Fitting an antibody to an acidic helical face

A helix lined with glutamates poses an awkward problem for a binder. Carboxylates are comfortable in water, and covering them is costly unless they receive hydrogen bonds or opposite charges in return. This site, on a YCII-like domain-containing protein from Clostridium acidurici, mixes glutamates with amides and a few hydrophobic side chains, with a proline and a histidine off to the side.

The target sequence: MQIITIYIRIYADDKKLKGVKAMILYVTILETIDAEKDNEVLEEHIAFLNQKLEEGTLVAKGPFTDHTGGLMIYKANSIDEARKIIETDPAVRDNTRKISLLKEWKSTLEV

The starting antibody Fv: VH: EVQLQESGPSLVKPSQTLSLTCSVTGDSLTNDFWNWIRKFPGNKLEYMGYINYSGITLYSPSLKSRISITRDTSKNQHYLQLNSVTSEDTATYYCASSAWNSPGYFSYWGQGTTLTVSS VL: DIVMTQSHKFMSTSVGHRVSITCKASQDIGKALAWYQQKPGQSPKLLIYWASRRHTGVPDRFTGSGSGTDFTLTISNVQSEDLADYFCQQALRSPLTFGGGTKLEIK

Computed backbone of the complex, before any changes:
């Protein structure tokens, strides 16, 4: 009866020892500062997000229905890495939106 | 399915204002982007501008001094005005929709309406 | 402005053949590229977005490829109904711009 228990323990420890590291989720809100200028950069901003979705770096995106900005969920190894990625977004780069929230998020969604 | 139809005059004299209507069914003007594109004799396509779900407009820089896009959400119609036209504005005019999350990709087009600028 | 160039204004092929239509952007646009088909007497129809993704209802014999500055629309097993003008369009930056078009003729 101990053989099954030992096998399960060894298998679980083997996965841990192989260093499978789950990427951390970061929720950000980009608040629109200047709607007219944001409109001018919108296509480039969406192209950036589509590229990040294709890479797996971005897991979700969408605008708020009141048009005050949008919410994005990134995978990164640290908050500093997430911030660096987000700051390359054309909307943040060109100051048409600002980061009004950036937080690590423990999700019940399987991502 | 989104359906779009352009309507308006087929002939306009130089220096006058071109005015066209796009009638939309199958989607609300408050949900997506509503674009105008024209095709010149010689087969060249030119993007003109849009009005989005919030009523914010964006115009091609070459047209910005002459163009106006407006809407009436109760009629689900949007409108193109182009001031001070010349023979160079002779073209087939299309309205087209693009999705709120893909504004640069024109998924549905009207049939187009040909407008001639001639004295 | 980003200039989109389709170097071949005309191309001719036969039913069942493969043809490739090329498009070049004057600067790196990543994958922000669309292809449109306009059959005679009809309005344009979106075929491909994001360089390689087919729009709903587009047959799988139409494939888009490329990134950066060089893009290709490939039509496999060409059909007689593929007689049309084909336009590329960059979707990265305003003003959005179109290529000059390639007319595909079917013998």

Every structure and binding outcome here is computed, and none is measured. Antibody residues carry H: or L: for the heavy or light chain and are numbered sequentially along each chain; residues without a prefix belong to the target. Each mutant is compared with the parent sequence, meaning the best design so far.

At the start, the modelled heavy chain covers Asn39, Glu40, Leu42, Ile46, Pro63 and His67, while the light chain meets the helix from Glu43 to Glu54.

The first mutant combines H:L58F with L:L92D, and is predicted to reduce affinity sharply. In the parent, H:Leu58 in CDR-H2 rests against Asn39 and Glu40, and L:Leu92 in CDR-L3 lies against Glu44, with a hydrogen bond between their backbones. The mutant has no reliable placement on the target. Aspartate beside a glutamate could be repelled, and phenylalanine could be too bulky, but the two effects cannot be separated.

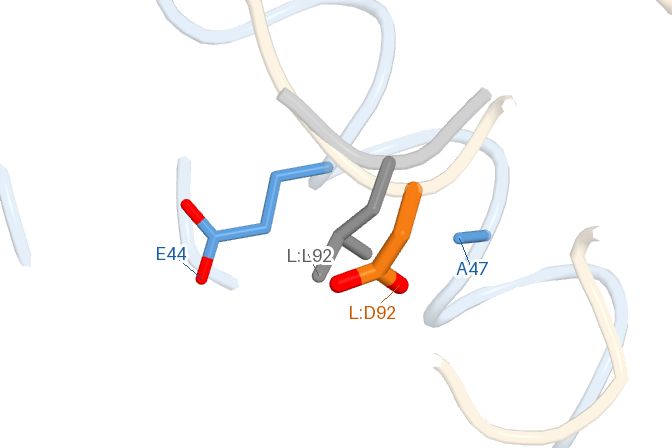
L:L92D near Glu44 and Ala47, with the old side chain in gray, the new one in orange and target residues in blue. Only one of the repeated predictions is pictured each time, with dashes for its possible hydrogen bonds; the discussion ignores those that don't recur across predictions.

H:L58T with L:S94R is expected to strengthen the complex. L:Ser94 in CDR-L3 has no lasting contact, whereas arginine lies along Glu40 and forms a salt bridge with Glu43. The shorter H:Thr58 only grazes Asn39. Elsewhere, H:Pro103 gains contact with Glu43 and H:Ser54 eases away from His67. The new charge pair is a plausible source of the gain, and both mutations enter the parent sequence.

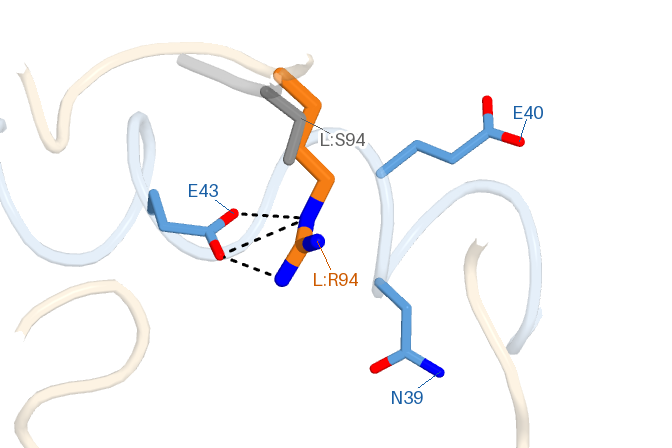
L:S94R beside the target's Asn39, Glu40 and Glu43.

Predicted binding by the H:I56T and L:R93E mutant falls far behind that of the parent. H:Ile56 in CDR-H2 normally leans on Ala35 and Asn39, and L:Arg93 in CDR-L3 pairs with Glu44. No dependable complex emerges after the change. Reversing the charge opposite a glutamate probably hurts, though the smaller, more polar threonine may contribute.

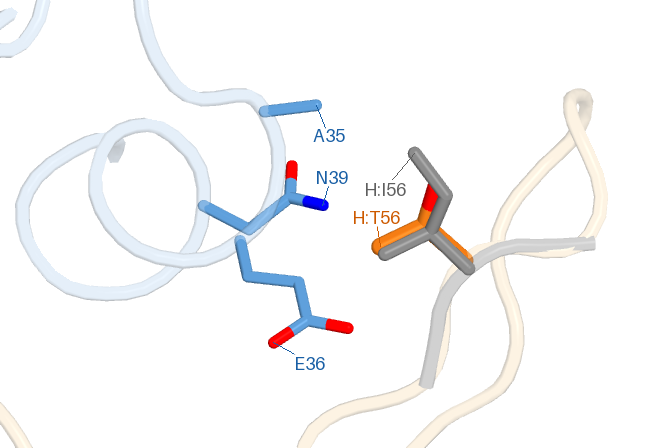
H:I56T laid onto the parent's pose, near Ala35, Glu36 and Asn39.

The mutant carrying H:P103G and L:L96T looks like a worse binder in the model. H:Pro103 in CDR-H3 sits against Leu42, Glu43 and Ile46, while glycine merely brushes Ile46. L:Thr96 loses the faint touch that leucine has on Glu43. New backbone hydrogen bonds, from H:Asn101 to Lys61 and H:Ser102 to Asn50, apparently fail to compensate. The proline ring may matter both as a nonpolar surface and as a restraint on the loop.

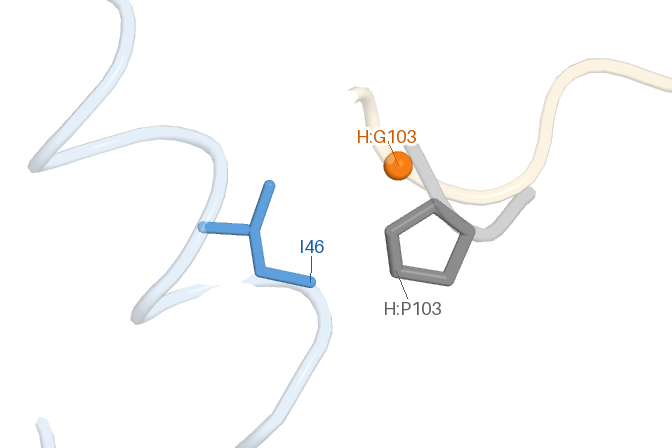
H:P103G near Ile46, with the old binder laid onto the new pose.

For L:R53T with L:R93K, the prediction is affinity-neutral. Threonine gives up the light touch of L:Arg53, in CDR-L2, on Glu54. L:Lys93 still lies against Glu44, but without arginine's salt bridge. That particular bridge therefore seems dispensable, at least while the position stays positive. The parent sequence is kept.

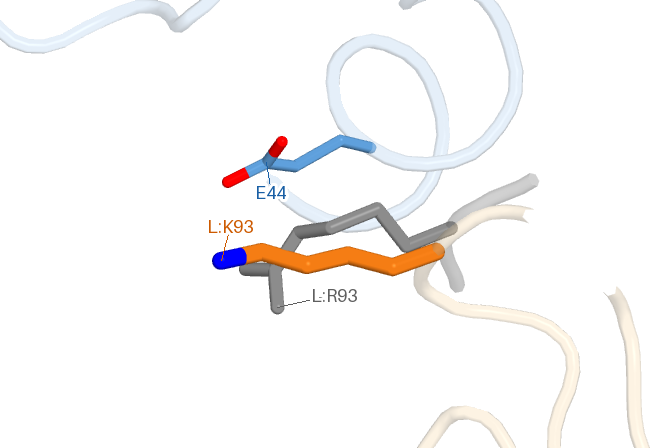
L:R93K beside the target's Glu44.

H:W100R with H:G104N, both in CDR-H3, is expected to weaken the complex greatly. H:Trp100 rests on Pro63 in the parent, and H:Gly104 just reaches Glu43. The mutant cannot be placed with confidence. Arginine is probably a poor substitute for an aromatic face against proline, and a side chain at H:104 may also crowd or distort the loop.

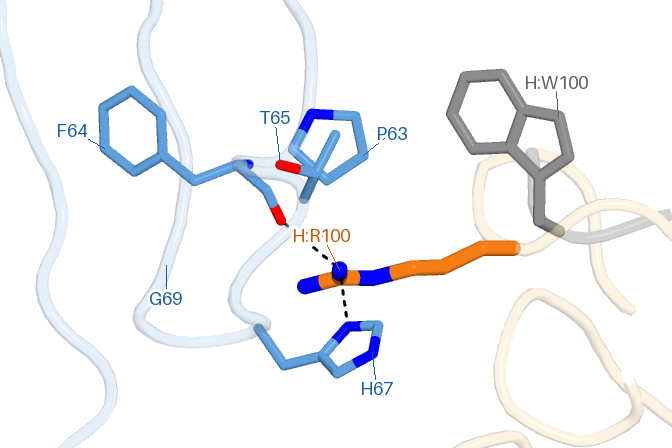
H:W100R near the target's Pro63, Phe64, Thr65, His67 and Gly69.

Computed binding with H:T58K and L:A91P trails the parent's by a wide margin. The original residues make only glancing contacts, H:Thr58 with Asn39 and L:Ala91 with Glu43, yet the mutant has no trustworthy pose. Those contacts do not explain the loss. Proline might disturb the CDR-L3 backbone, and a lysine added near Glu40 is evidently no guarantee of improvement.

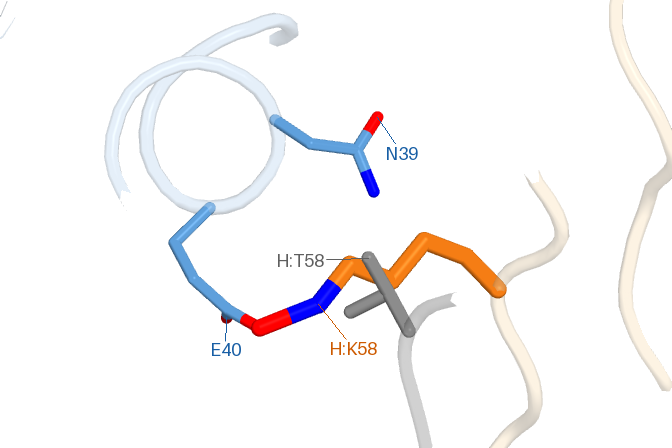
H:T58K beside the target's Asn39 and Glu40.

The H:Y50E and H:S54D mutant, altered twice in CDR-H2, looks like a better binder in the prediction. H:Glu50 keeps tyrosine's hydrogen bond to Asn39, but loses the packing and brings a like charge close to Glu43. H:Asp54 turns serine's marginal contact with His67 into packing and a hydrogen bond. Carboxylates make good partners for histidine, so this may outweigh any repulsion at Glu43. Both mutations are carried forward.

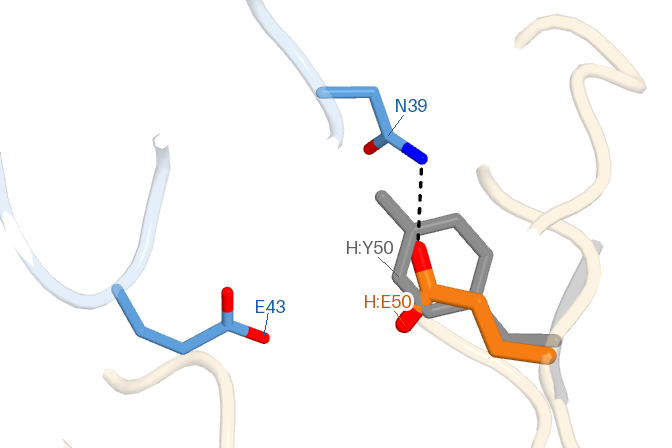
H:Y50E beside the target's Asn39 and Glu43.

H:G104M with L:W50G is classed as strongly affinity-reducing by the model. L:Trp50 in CDR-L2 spreads across Ala47, Asn50, Gln51 and Glu54, and hydrogen bonds to Glu54. Glycine can do none of this, while methionine adds bulk where H:Gly104 skims Glu43. No convincing complex remains. Losing the indole is the obvious suspect, although crowding could share the blame.

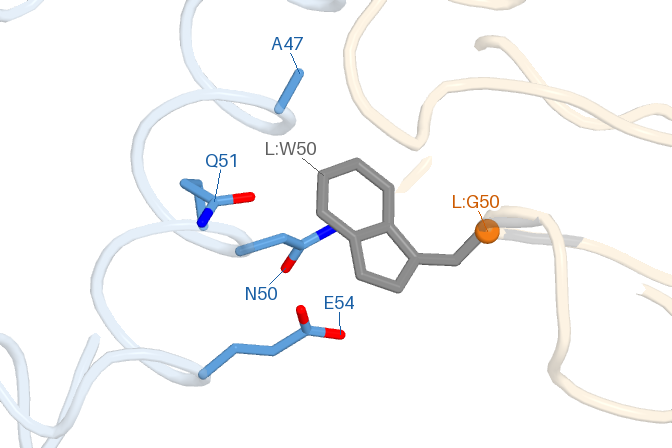
L:W50G laid onto the parent's pose, near Ala47, Asn50, Gln51 and Glu54.

H:T58L with L:A91Y is expected to strengthen the complex. The restored H:Leu58 trades threonine's hydrogen bond to Asn39, present in this parent, for packing against Asn39 and Glu40. L:Tyr91 touches Glu43 only lightly, as alanine does. Meanwhile H:Glu50 loses its bond to Asn39, and H:Ile56 loosens from Ala35 and Asn39. Leucine's broader coverage may help, but the contacts give no clear role to tyrosine. This becomes the parent sequence.

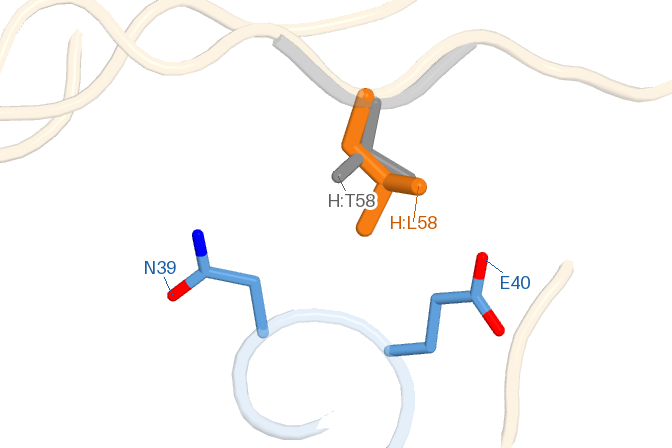
H:T58L beside the target's Asn39 and Glu40.

Predicted binding by the H:I56V and H:P103N mutant is far poorer than the parent's. H:Ile56 now only skirts Ala35, Glu36 and Asn39, whereas H:Pro103 still lies against Leu42, Glu43 and Ile46. The mutant finds no reliable pose. Valine is a modest change, so a polar amide on the hydrophobic patch seems the likelier cause.

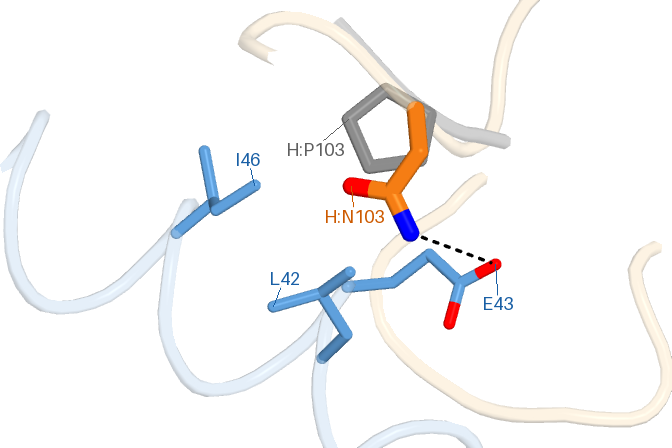
H:P103N near the target's Leu42, Glu43 and Ile46.

With H:D54Q and L:Y91H, the antibody looks like a worse binder in the model. H:Gln54 stays against His67 but lacks aspartate's hydrogen bond, and L:His91 grazes Glu43 much as tyrosine does. Farther along the helix, L:Trp50 gains Ile46 but lets go of Glu54, and L:Arg53 loses the salt bridge it makes to Glu54 in the parent. The cost may come from either end of the site.

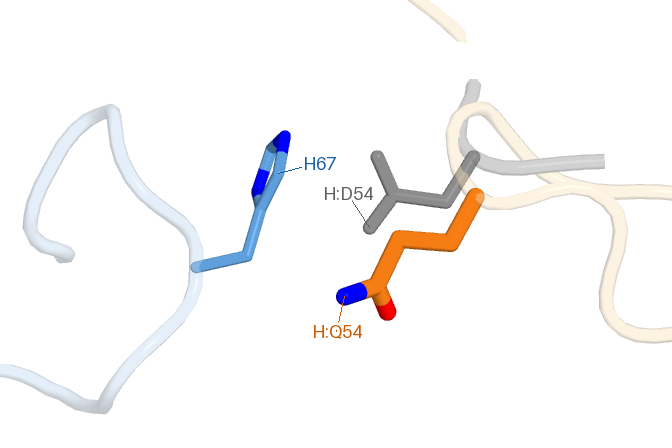
H:D54Q beside the target's His67.

H:N52S with L:Y91F is predicted to be strongly affinity-reducing. Before and after, H:52 in CDR-H2 makes slight contact with Asn39, and L:91 with Glu43. However, the antibody shifts on the target: H:Ile56 settles against Ala35, H:Asp54 leaves His67, and L:Trp50 loses its hydrogen bond to Glu54. The asparagine or the tyrosine hydroxyl may help position the loops, though their direct contacts do not show how.

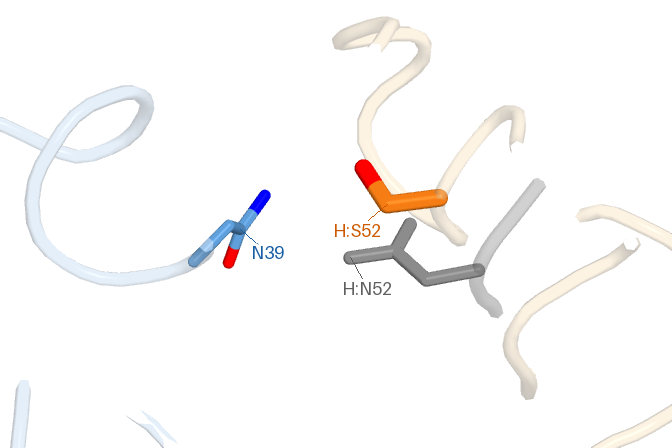
H:N52S beside the target's Asn39.

H:Y53H with H:D54V is expected to weaken the complex. Both CDR-H2 positions stay against His67, but the hydrogen bond moves from H:Asp54 to the new H:His53, since valine's side chain cannot form one. A hydrogen bond to His67 is apparently not enough in itself. The carboxylate, the larger tyrosine ring or both may be missed.

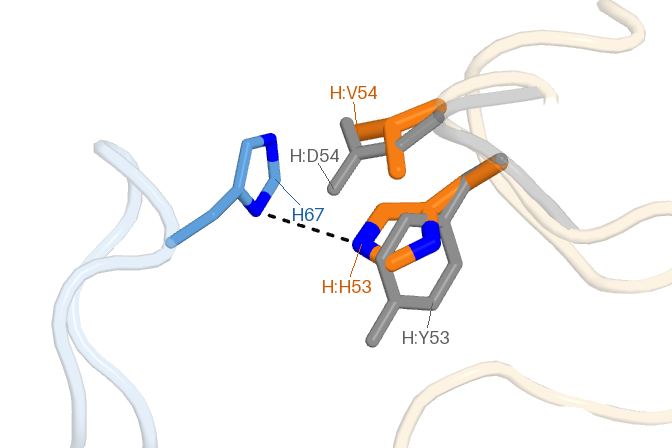
H:D54V and H:Y53H around the target's His67.

Modelled binding with H:I56T and H:P103N lags far behind the parent's. Neither isoleucine's faint contacts around Asn39 nor proline's seat on Leu42, Glu43 and Ile46 has a dependable replacement, because the complex can no longer be placed. Asparagine at H:103 has now fared badly with two different residues at H:56. That points toward the proline, although H:Ile56 is lost both times too.

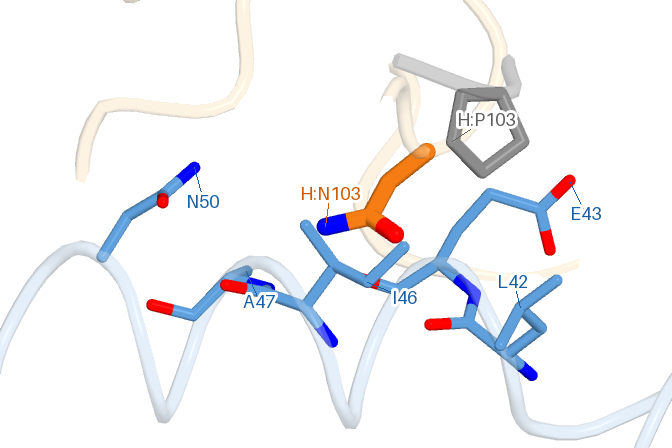
H:P103N laid onto the parent's pose, near Leu42, Glu43, Ile46, Ala47 and Asn50.

The best design overall is the parent sequence established by H:T58L and L:A91Y. It differs from the start by H:Y50E, H:S54D, L:A91Y and L:S94R, with H:Leu58 back in place. It is predicted to bind far better than the starting antibody, through a confidently modelled interface.

Its sequence: VH: EVQLQESGPSLVKPSQTLSLTCSVTGDSLTNDFWNWIRKFPGNKLEYMGEINYDGITLYSPSLKSRISITRDTSKNQHYLQLNSVTSEDTATYYCASSAWNSPGYFSYWGQGTTLTVSS VL: DIVMTQSHKFMSTSVGHRVSITCKASQDIGKALAWYQQKPGQSPKLLIYWASRRHTGVPDRFTGSGSGTDFTLTISNVQSEDLADYFCQQYLRRPLTFGGGTKLEIK

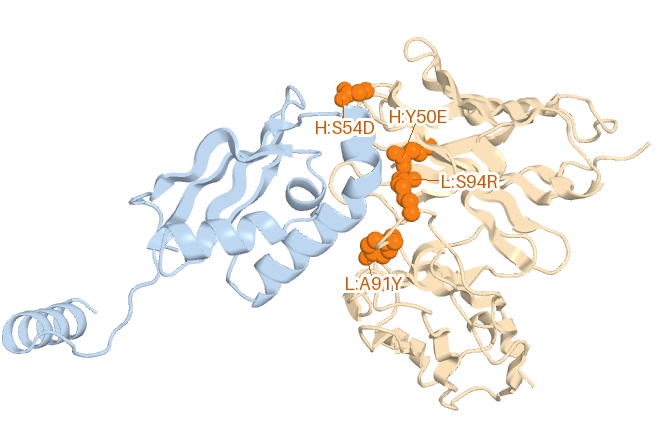
The whole final complex, with the target in pale blue, the binder in pale orange and side chains that differ from the start as orange spheres.

The predictions favor positive side chains along the helix's glutamates: L:Arg94 at Glu40 and Glu43, arginine or lysine at L:93 beside Glu44, and L:Lys31 at Glu54, where L:Arg53 adds a possibly dispensable bridge. Around His67, they favor H:Asp54 next to H:Tyr53. H:Glu50 is tolerated near Glu43, with no evidence that it helps on its own.

The favored design also relies on rings and nonpolar side chains: H:Pro103 over Leu42 and Ile46, H:Phe33 on Leu42, H:Trp100 on Pro63, and L:Trp50 from Ala47 to Glu54. Leucines at H:58 and L:92 cover Glu40 and Glu44, respectively.

Since the mutations come in pairs, the cautions are inferences. The predictions argue against acidic residues at L:92 or L:93, replacing either tryptophan or H:Pro103, and adding a side chain at H:Gly104. They also favor keeping H:Asn52, H:Ile56 and L:Tyr91, despite how little these touch the target.